Mutating an antibody Fv against a bacterial glutaredoxin family protein

The starting design is an antibody Fv that sits across both ends of a bacterial glutaredoxin family protein and the loops beside them. All structures and binding outcomes here come from prediction rather than measurement.

Target: MRMQWKLFVTRGCHLCELAEQVIRQAGLAAGAVETVEIGYDPELARRYGVRIPVLRLEPAGVELDWPFGADDVRRLHG

Starting design: VH: QITLKESGPTLVKPTQTLTLTCTVSGFSLTRWNVHWIRQPPGKALEWLGVIYSNDNKIYNAAFMSRLTITKDNSKNQVVLTMNNMDPVDTATYYCARMGDDGVGFLYWGQGTLVTVSS VL: DIQMTQSPSSLSASVGDRVTITCKASQDVSFFLAWYQQKPGKAPKLLIYDGSTRATGVPDRFSGSGYGTDFTFTISSLQPEDIATYFCQQNFDLPYTFGQGTKLEIK

Backbone model:
């Protein structure tokens, strides 16, 4: 069972750059996090559109809404 | 002060159901995941499963047919239930939580030895 | 499941010696590797997390290094109180898995 990180974003999202910095500070390597564009997916836009950036860990289904810090990311992982 | 403590029977007979309770203090079960891990005498640790802060559970496939983990957030209790116990399930059972600063089990209960014997 | 293989399974060394234990993962685990010390009758104690970071209060003589599949744990100058079993654990993928351990004895 593979754990997978997903960061839900839109194009031009300035807060998403900050979220990526936090994720790196938490120790997640580049490539460990799949960036998921929500802009042309109606279901993703409905679920995440007003919440972005959102970090999700599968298969657990736990999520972090912005703002979040490196400590929050590490807590989600564990 | 963060603590975890396992409680329950120390002797069960083959085919019986084991129920262990992990009582936690110093942190909230709504914010932190709790893991169950066991160690057969003289052998490696085995991860059994986790209950997440959102109440989702993931079990080790080797045990999932007979393993249930539940929790009560208001009572600070996490409960392990394992059906159809066998002598090979004799082990020290631990509940554990990850540390704040990185990914590793920093907080462990003292453990409870469960012996499965006729 | 990701298998964790330690070498050696047992080791005897003198006080003051440098001790090295290795851990190999059957798949890439990034840096998500921890090292524990366990004394008889006690719960494991976390020494190293995230491959190389010492847990709070752990003496400087304990260190970890590595990334991916090959990890190394070192005690730079062995002390009498370091008699224990040491084991690695990956927390990259579920189920989390532990090495079989290295039993360390003092000559």
């Amino acid at each position: 069972m593979r754990m997978q990180w997903k960061l839900f974003v839109t194009r031009g999202c300035h807060l998403c750059e900050l979220a990526e910095q936090v994720i790196r500070q938490a120790g997640l390597a580049a490539g460990a996090v799949e960036t998921v564009e929500i802009g042309y997916d109606p279901e993703l836009a409905r679920r995440y559109g007003v919440r972005i950036p959102v970090l999700r860990l599968e298969p657990a289904g736990v999520e972090l809404d912005w703002p979040f810090g490196a400590d929050d990311v590490r807590r989600l992982h564990g | 002060q963060i603590t975890l403590k396992e409680s329950g029977p120390t002797l069960v007979k083959p085919t019986q159901t084991l129920t262990l309770t992990c009582t936690v203090s110093g942190f909230s079960l709504t914010r932190w995941n709790v893991h169950w891990i066991r160690q057969p005498p003289g052998k490696a640790l085995e991860w059994l499963g986790v209950i997440y802060s959102n109440d989702n559970k993931i079990y080790n496939a080797a045990f999932m047919s007979r393993l249930t983990i539940t929790k009560d957030n208001s009572k600070n209790q996490v409960v392990l239930t394992m059906n159809n116990m066998d002598p090979v399930d004799t082990a020290t059972y631990y509940c554990a939580r990850m540390g704040d600063d990185g990914v590793g089990f920093l907080y462990w209960g003292q453990g409870t030895l469960v012996t499965v014997s006729s | 499941d990701i298998q964790m293989t330690q070498s050696p399974s047992s080791l005897s060394a003198s006080v003051g010696d440098r001790v090295t234990i290795t851990c190999k993962a059957s798949q890439d685990v990034s840096f998500f590797l921890a090292w524990y010390q366990q004394k008889p009758g006690k719960a494991p104690k976390l020494l190293i997390y995230d491959g190389s970071t010492r847990a709070t209060g752990v003496p400087d003589r304990f260190s970890g290094s590595g990334y991916g599949t090959d990890f190394t744990f070192t005690i730079s100058s062995l002390q009498p109180e370091d008699i224990a079993t040491y084991f690695c654990q990956q927390n990259f993928d579920l189920p989390y898995t532990f090495g079989q351990g290295t039993k360390l004895e003092i000559k």

Numbering is sequential along each chain. Heavy-chain CDR-H1 and CDR-H3 meet the target's last helix at Arg74, Arg75 and His77, along with its terminal Gly78, while CDR-H2 covers target Pro59, Ala60 and Val62. Light-chain CDR-L1 touches target Gly27 and His77, and CDR-L3 runs along target Met1 to Met3.

Problem: Do heavy-chain Y52G and light-chain L94I weaken predicted binding relative to the starting design, the current lead?

Solution: Yes, greatly. In the lead, heavy-chain Tyr52 rests against target Ala60 and Val62, while light-chain Leu94 touches target Met3 and shares a backbone hydrogen bond with Met1. The candidate cannot be placed reliably. Losing the tyrosine ring is a plausible cause, though the mutations are not separated.

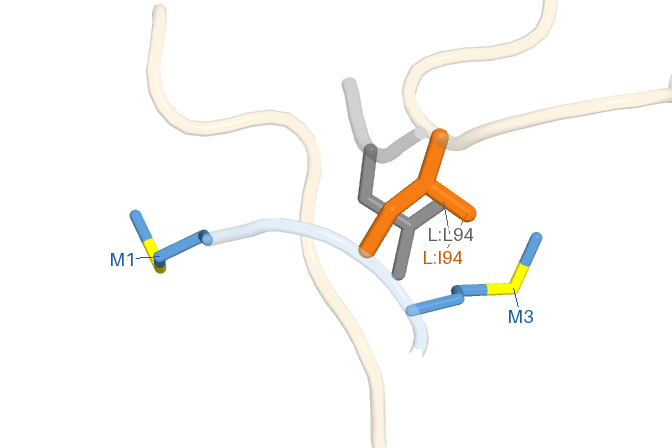
Light-chain L94I beside target Met1 and Met3, with the old side chain gray, the new one orange and target residues blue. Each close-up shows one of several predicted models, with close polar atoms joined by dashes; only those that persist from model to model count as bonds in the text.

Problem: Where does a candidate with heavy-chain Y52K and light-chain D93R stand against the current lead?

Solution: Far behind in predicted binding, with no dependable pose. Light-chain Asp93 lies against target Arg2 and hydrogen-bonds to the Met3 backbone. Arginine there may repel Arg2, while the heavy-chain lysine would bring charge to a nonpolar patch.

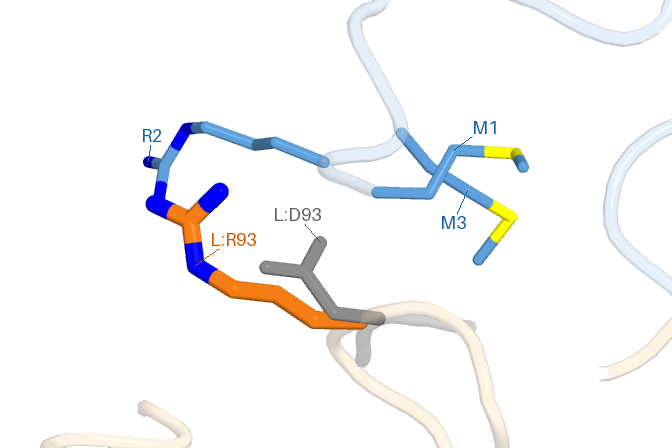
Light-chain D93R, overlaid on the lead's pose, with target Met1, Arg2 and Met3.

Problem: Is predicted binding enhanced by heavy-chain G102L with light-chain F92D?

Solution: No, it is essentially unaltered, and the lead stays. The leucine only grazes target Arg74, as glycine does. The aspartate turns a marginal contact with target Arg2 into a salt bridge, but this and the shifts elsewhere bring no net benefit.

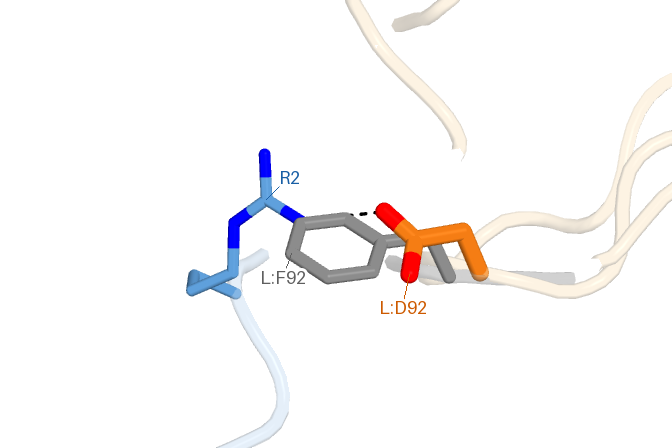
Light-chain F92D with target Arg2.

Problem: Is heavy-chain N54Y with light-chain Y96T a help, a hindrance or neither?

Solution: A large predicted hindrance. The lead's asparagine touches target Val62, and its light-chain Tyr96 touches target Met3. Added bulk might crowd the first site while threonine leaves a gap at the second, but the candidate's placement is too uncertain to tell.

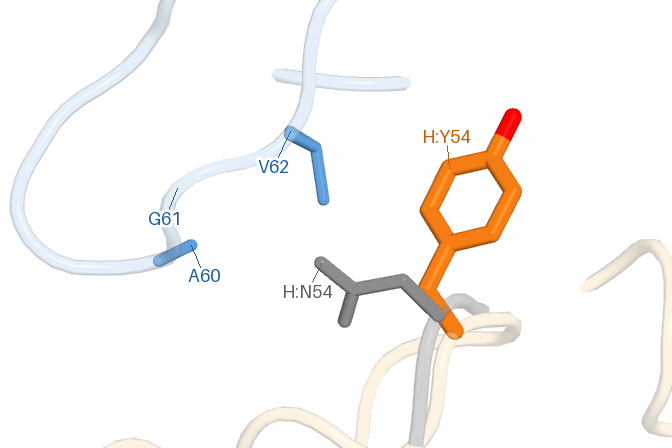
Heavy-chain N54Y with target Ala60, Gly61 and Val62.

Problem: Do heavy-chain S53L and M98V make the antibody a weaker binder?

Solution: No, it is predicted to be stronger and becomes the current lead. Leucine settles against target Val62, which serine hardly reaches, and valine keeps methionine's contact with target Gly78. Light-chain Asp50 gains a salt bridge to target Arg74, and heavy-chain Asp101 no longer sits near the like charge of target Asp71. Better nonpolar packing and charge pairing may both contribute.

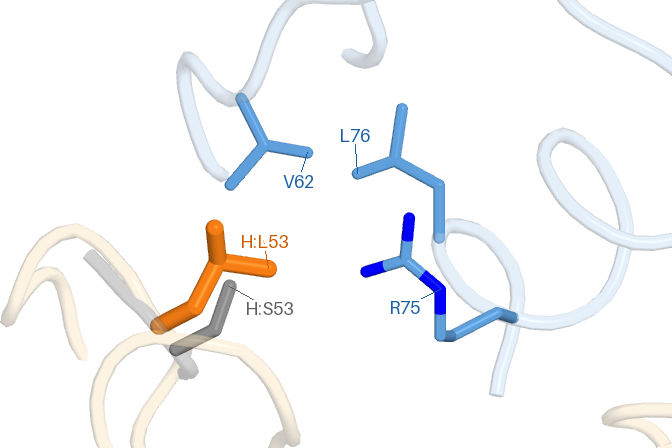
Heavy-chain S53L with target Val62, Arg75 and Leu76.

Problem: Where does heavy-chain G102Y stand relative to this lead?

Solution: Level in predicted binding, so it is not kept. Despite its size, tyrosine only skims target Arg74, adding little to glycine's faint contacts.

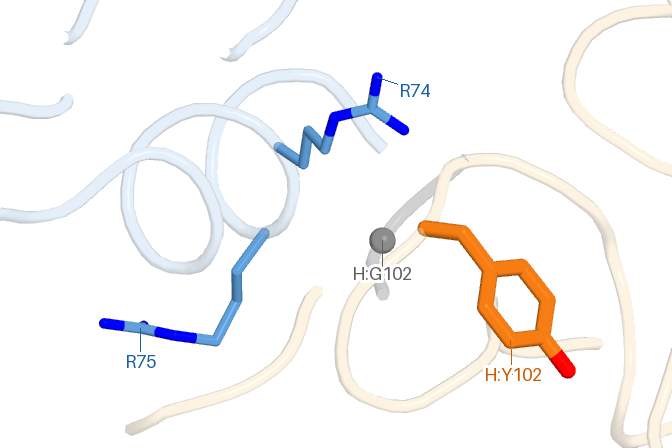
Heavy-chain G102Y with target Arg74 and Arg75.

Problem: Is binding enhanced by heavy-chain Y52D with light-chain L94F?

Solution: No, predicted binding is sharply diminished, and no reliable pose emerges. Aspartate probably suits target Ala60 and Val62 poorly compared with an aromatic ring. The effect of phenylalanine replacing leucine near target Met3 cannot be judged separately.

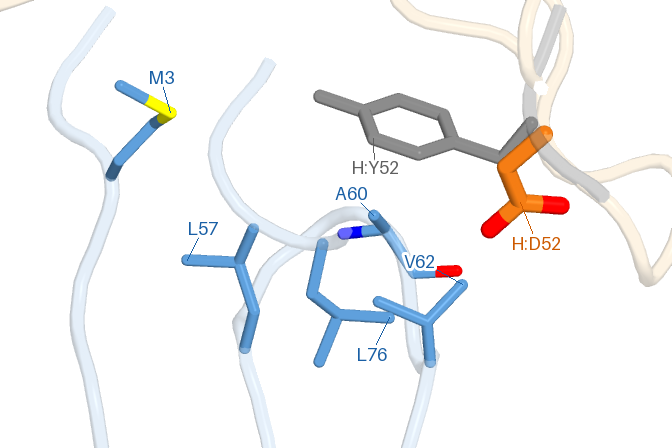
Heavy-chain Y52D, overlaid on the lead's pose, with target Leu57, Ala60 and Val62.

Problem: What is the verdict on heavy-chain N54D with light-chain F31W?

Solution: A predicted hindrance. In this lead, heavy-chain Asn54 hydrogen-bonds to the backbone of target Ala60 and Gly61. Aspartate still touches Val62 but loses those bonds, plausibly because its side chain cannot donate hydrogen. The tryptophan meets target Ala29 instead of Gly27 and Arg74, and the light-chain Asp50 salt bridge disappears.

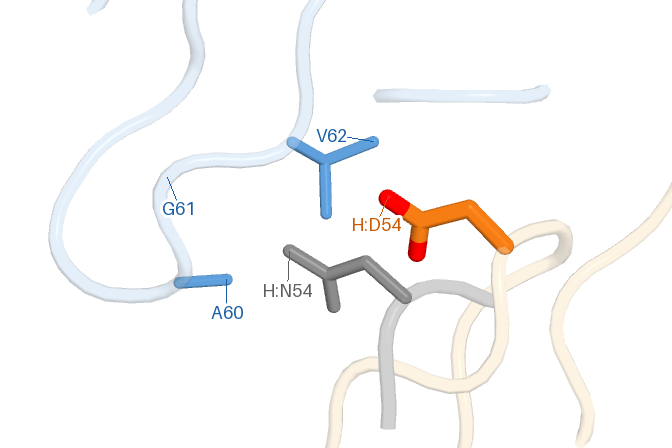
Heavy-chain N54D with target Ala60, Gly61 and Val62.

Problem: Do heavy-chain Y52N and V98A weaken predicted binding?

Solution: Yes, they do. Alanine keeps valine's contact with target Gly78, but asparagine scarcely reaches target Ala60 and gives up Val62. The missing ring seems the likelier cause.

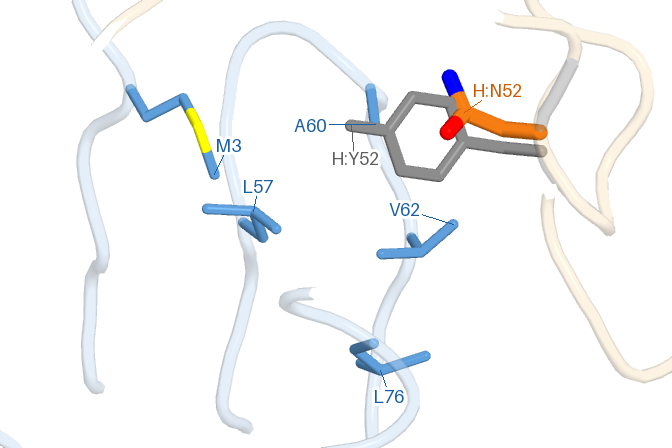
Heavy-chain Y52N with target Leu57, Ala60 and Val62.

Problem: Where does light-chain F31L stand against the current lead?

Solution: Level in the prediction, so the lead stays. Leucine retains the contact with target Gly27 and loses that with Arg74, suggesting that a ring is dispensable here.

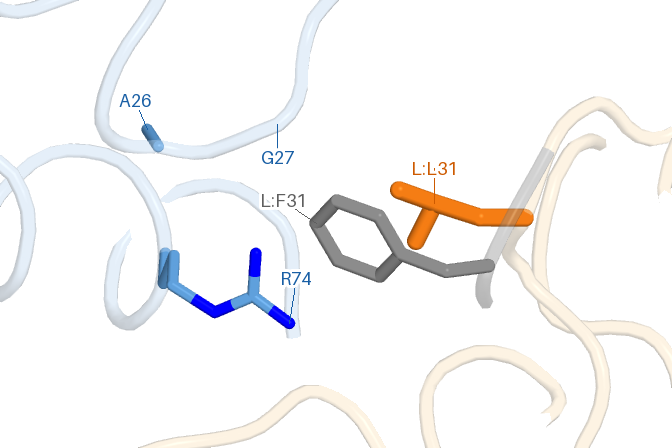
Light-chain F31L with target Ala26, Gly27 and Arg74.

Problem: Is predicted binding enhanced by heavy-chain N54Y and D101R?

Solution: No, it is diminished. Tyrosine touches target Val62 without asparagine's hydrogen bonds, and heavy-chain Leu53 loses its hold on that valine. Arginine finds no lasting partner where aspartate brushes target Arg74. The lost hydrogen bonds again offer a likely explanation.

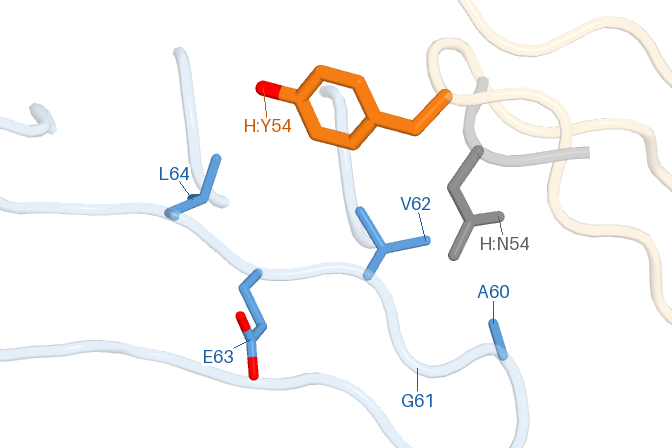
Heavy-chain N54Y with target Ala60 through Leu64.

Problem: Are light-chain D50Y and D93W a help, a hindrance or neither?

Solution: A severe predicted hindrance, leaving the pose uncertain. In the lead, light-chain Asp50 pairs with target Arg74, and light-chain Asp93 engages target Arg2 and the Met3 backbone. Bulky neutral rings probably substitute poorly for acids beside arginines.

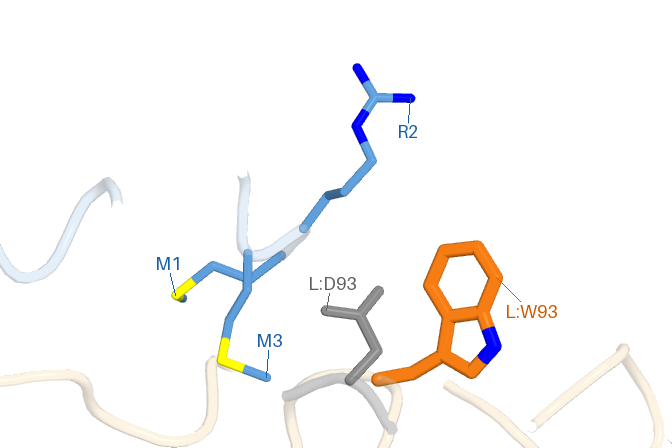
Light-chain D93W, overlaid on the lead's pose, with target Met1, Arg2 and Met3.

Problem: Do heavy-chain Y52F and light-chain D93K make a weaker binder?

Solution: Yes, far weaker by prediction, with no trustworthy placement. Phenylalanine preserves the ring that meets target Ala60 and Val62, so suspicion falls on lysine's positive charge beside target Arg2. A role for the missing hydroxyl cannot be excluded.

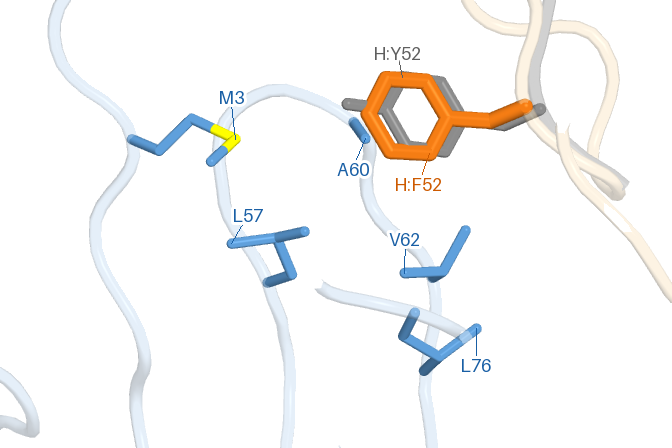
Heavy-chain Y52F with target Leu57, Ala60 and Val62.

Problem: Where does heavy-chain V103L with light-chain N91F stand?

Solution: Ahead in predicted binding, making it the current lead. Leucine lies against target His77, whereas valine touches Arg74. Phenylalanine keeps asparagine's backbone hydrogen bond to His77, and heavy-chain Leu53 reaches target Leu76. Added nonpolar surface may outweigh two light-chain losses, the Phe32 contact with His77 and the Asp50 salt bridge.

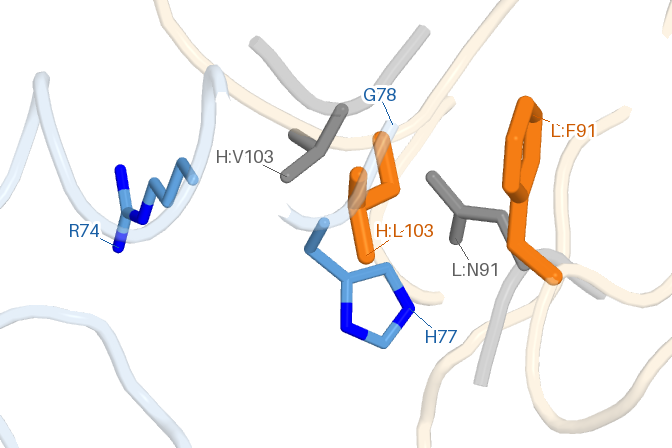
Heavy-chain V103L and light-chain N91F with target Arg74, His77 and Gly78.

Problem: Is predicted binding enhanced by heavy-chain L103I with light-chain L94W?

Solution: Yes, and both mutations carry forward. Isoleucine touches target Arg74 as well as His77. Tryptophan gives up leucine's backbone bond to target Met1 but spreads across Arg2, Met3 and Leu57 through Ala60. Its broad ring plausibly helps by spanning two target segments, although heavy-chain Leu53 loses its packing and neither mutation is tested alone.

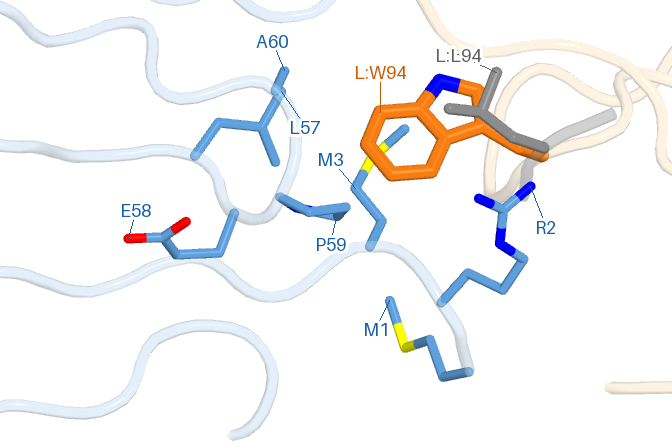
Light-chain L94W with target Met1 to Met3 and Leu57 to Ala60.

Problem: What is the verdict on heavy-chain G102I?

Solution: A predicted help, and it joins the lead. Like glycine, isoleucine only grazes target Arg74, but neighboring heavy-chain Asp101 gains a backbone hydrogen bond to Arg74 and contact with target Asp71. Heavy-chain Asp100 also nears that acid's like charge. Branching close to the backbone may shape the loop in a way leucine and tyrosine do not, though those appear in earlier backgrounds.

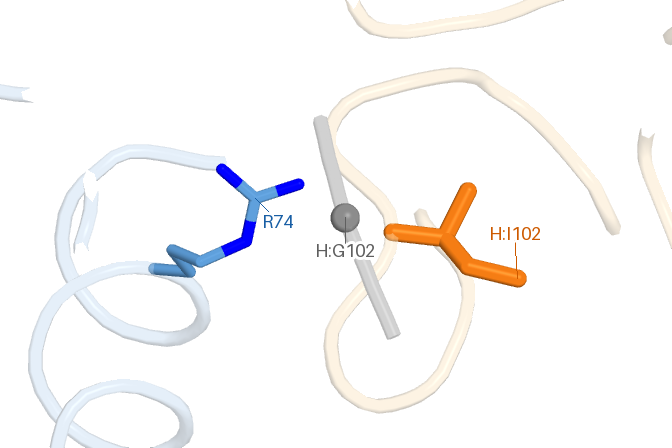
Heavy-chain G102I with target Arg74.

Problem: Do light-chain D50K and F92N weaken predicted binding?

Solution: Yes, greatly. The salt bridge from light-chain Asp50 to target Arg74 is present again in this lead, and lysine forfeits it. Asparagine loses phenylalanine's contact with target Met1, and heavy-chain Asp101 loses its hydrogen bond to Arg74. Charge reversal beside that arginine is a likely contributor.

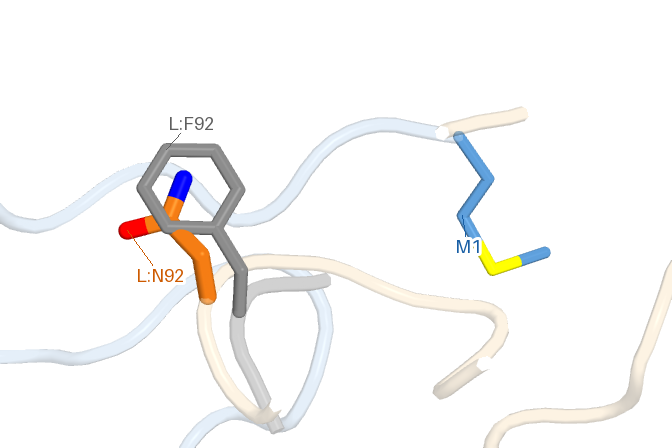
Light-chain F92N with target Met1.

Problem: Where does a candidate with light-chain F31I and Y49R stand?

Solution: Far behind the lead in predicted binding. Isoleucine only brushes target Gly27, where phenylalanine packs, and arginine loses the framework tyrosine's faint contact with target Arg74. Heavy-chain hydrogen bonds to target Arg75 and Leu76 also vanish. Repulsion from Arg74 is possible, but the contacts do not fully explain so large a drop.

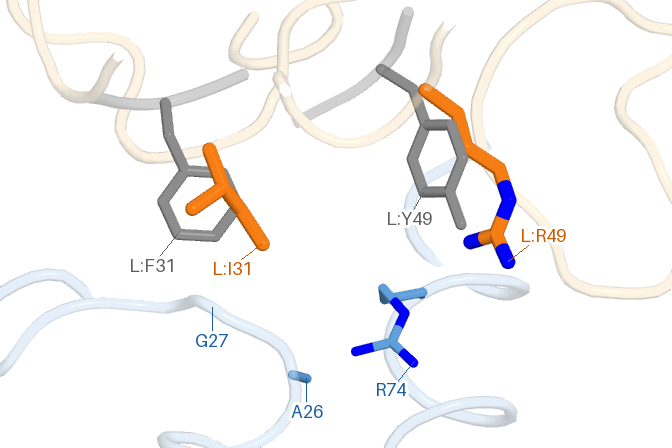
Light-chain F31I and Y49R with target Ala26, Gly27 and Arg74.

The best design carries heavy-chain S53L, M98V, G102I and V103I with light-chain N91F and L94W. It is predicted to bind far better than the start, through a confidently modelled interface.

Final design: VH: QITLKESGPTLVKPTQTLTLTCTVSGFSLTRWNVHWIRQPPGKALEWLGVIYLNDNKIYNAAFMSRLTITKDNSKNQVVLTMNNMDPVDTATYYCARVGDDIIGFLYWGQGTLVTVSS VL: DIQMTQSPSSLSASVGDRVTITCKASQDVSFFLAWYQQKPGKAPKLLIYDGSTRATGVPDRFSGSGYGTDFTFTISSLQPEDIATYFCQQFFDWPYTFGQGTKLEIK

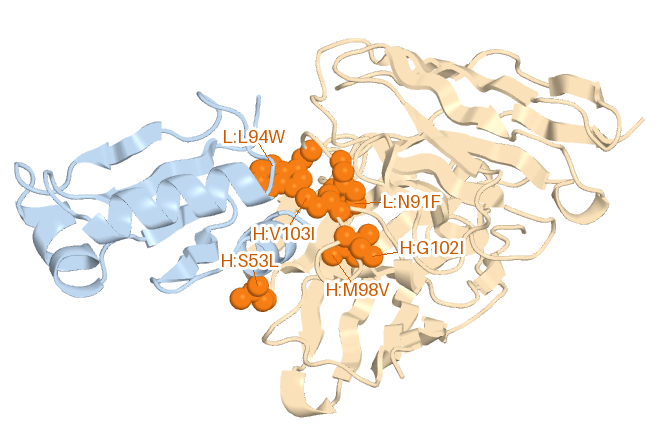
The whole final complex, with the target pale blue, the binder pale orange and side chains that differ from the start as orange spheres.

Around the target's Ala60 loop, the predictions favor tyrosine at heavy-chain 52 for packing, asparagine at heavy-chain 54 for hydrogen bonds to the backbone, and tryptophan at light-chain 94 to bridge to the target's N-terminus. They favor aspartates at light-chain 50 and 93, facing target Arg74 and Arg2. Near the target's C-terminus they favor nonpolar side chains: heavy-chain Leu53, Val98, Ile102 and Ile103, and light-chain Phe91. Only the benefit of Ile102 is isolated, so the other preferences rest on paired mutations. The predictions argue against replacing heavy-chain Tyr52 or Asn54, removing those light-chain acids, or placing positive charge beside the target's arginines.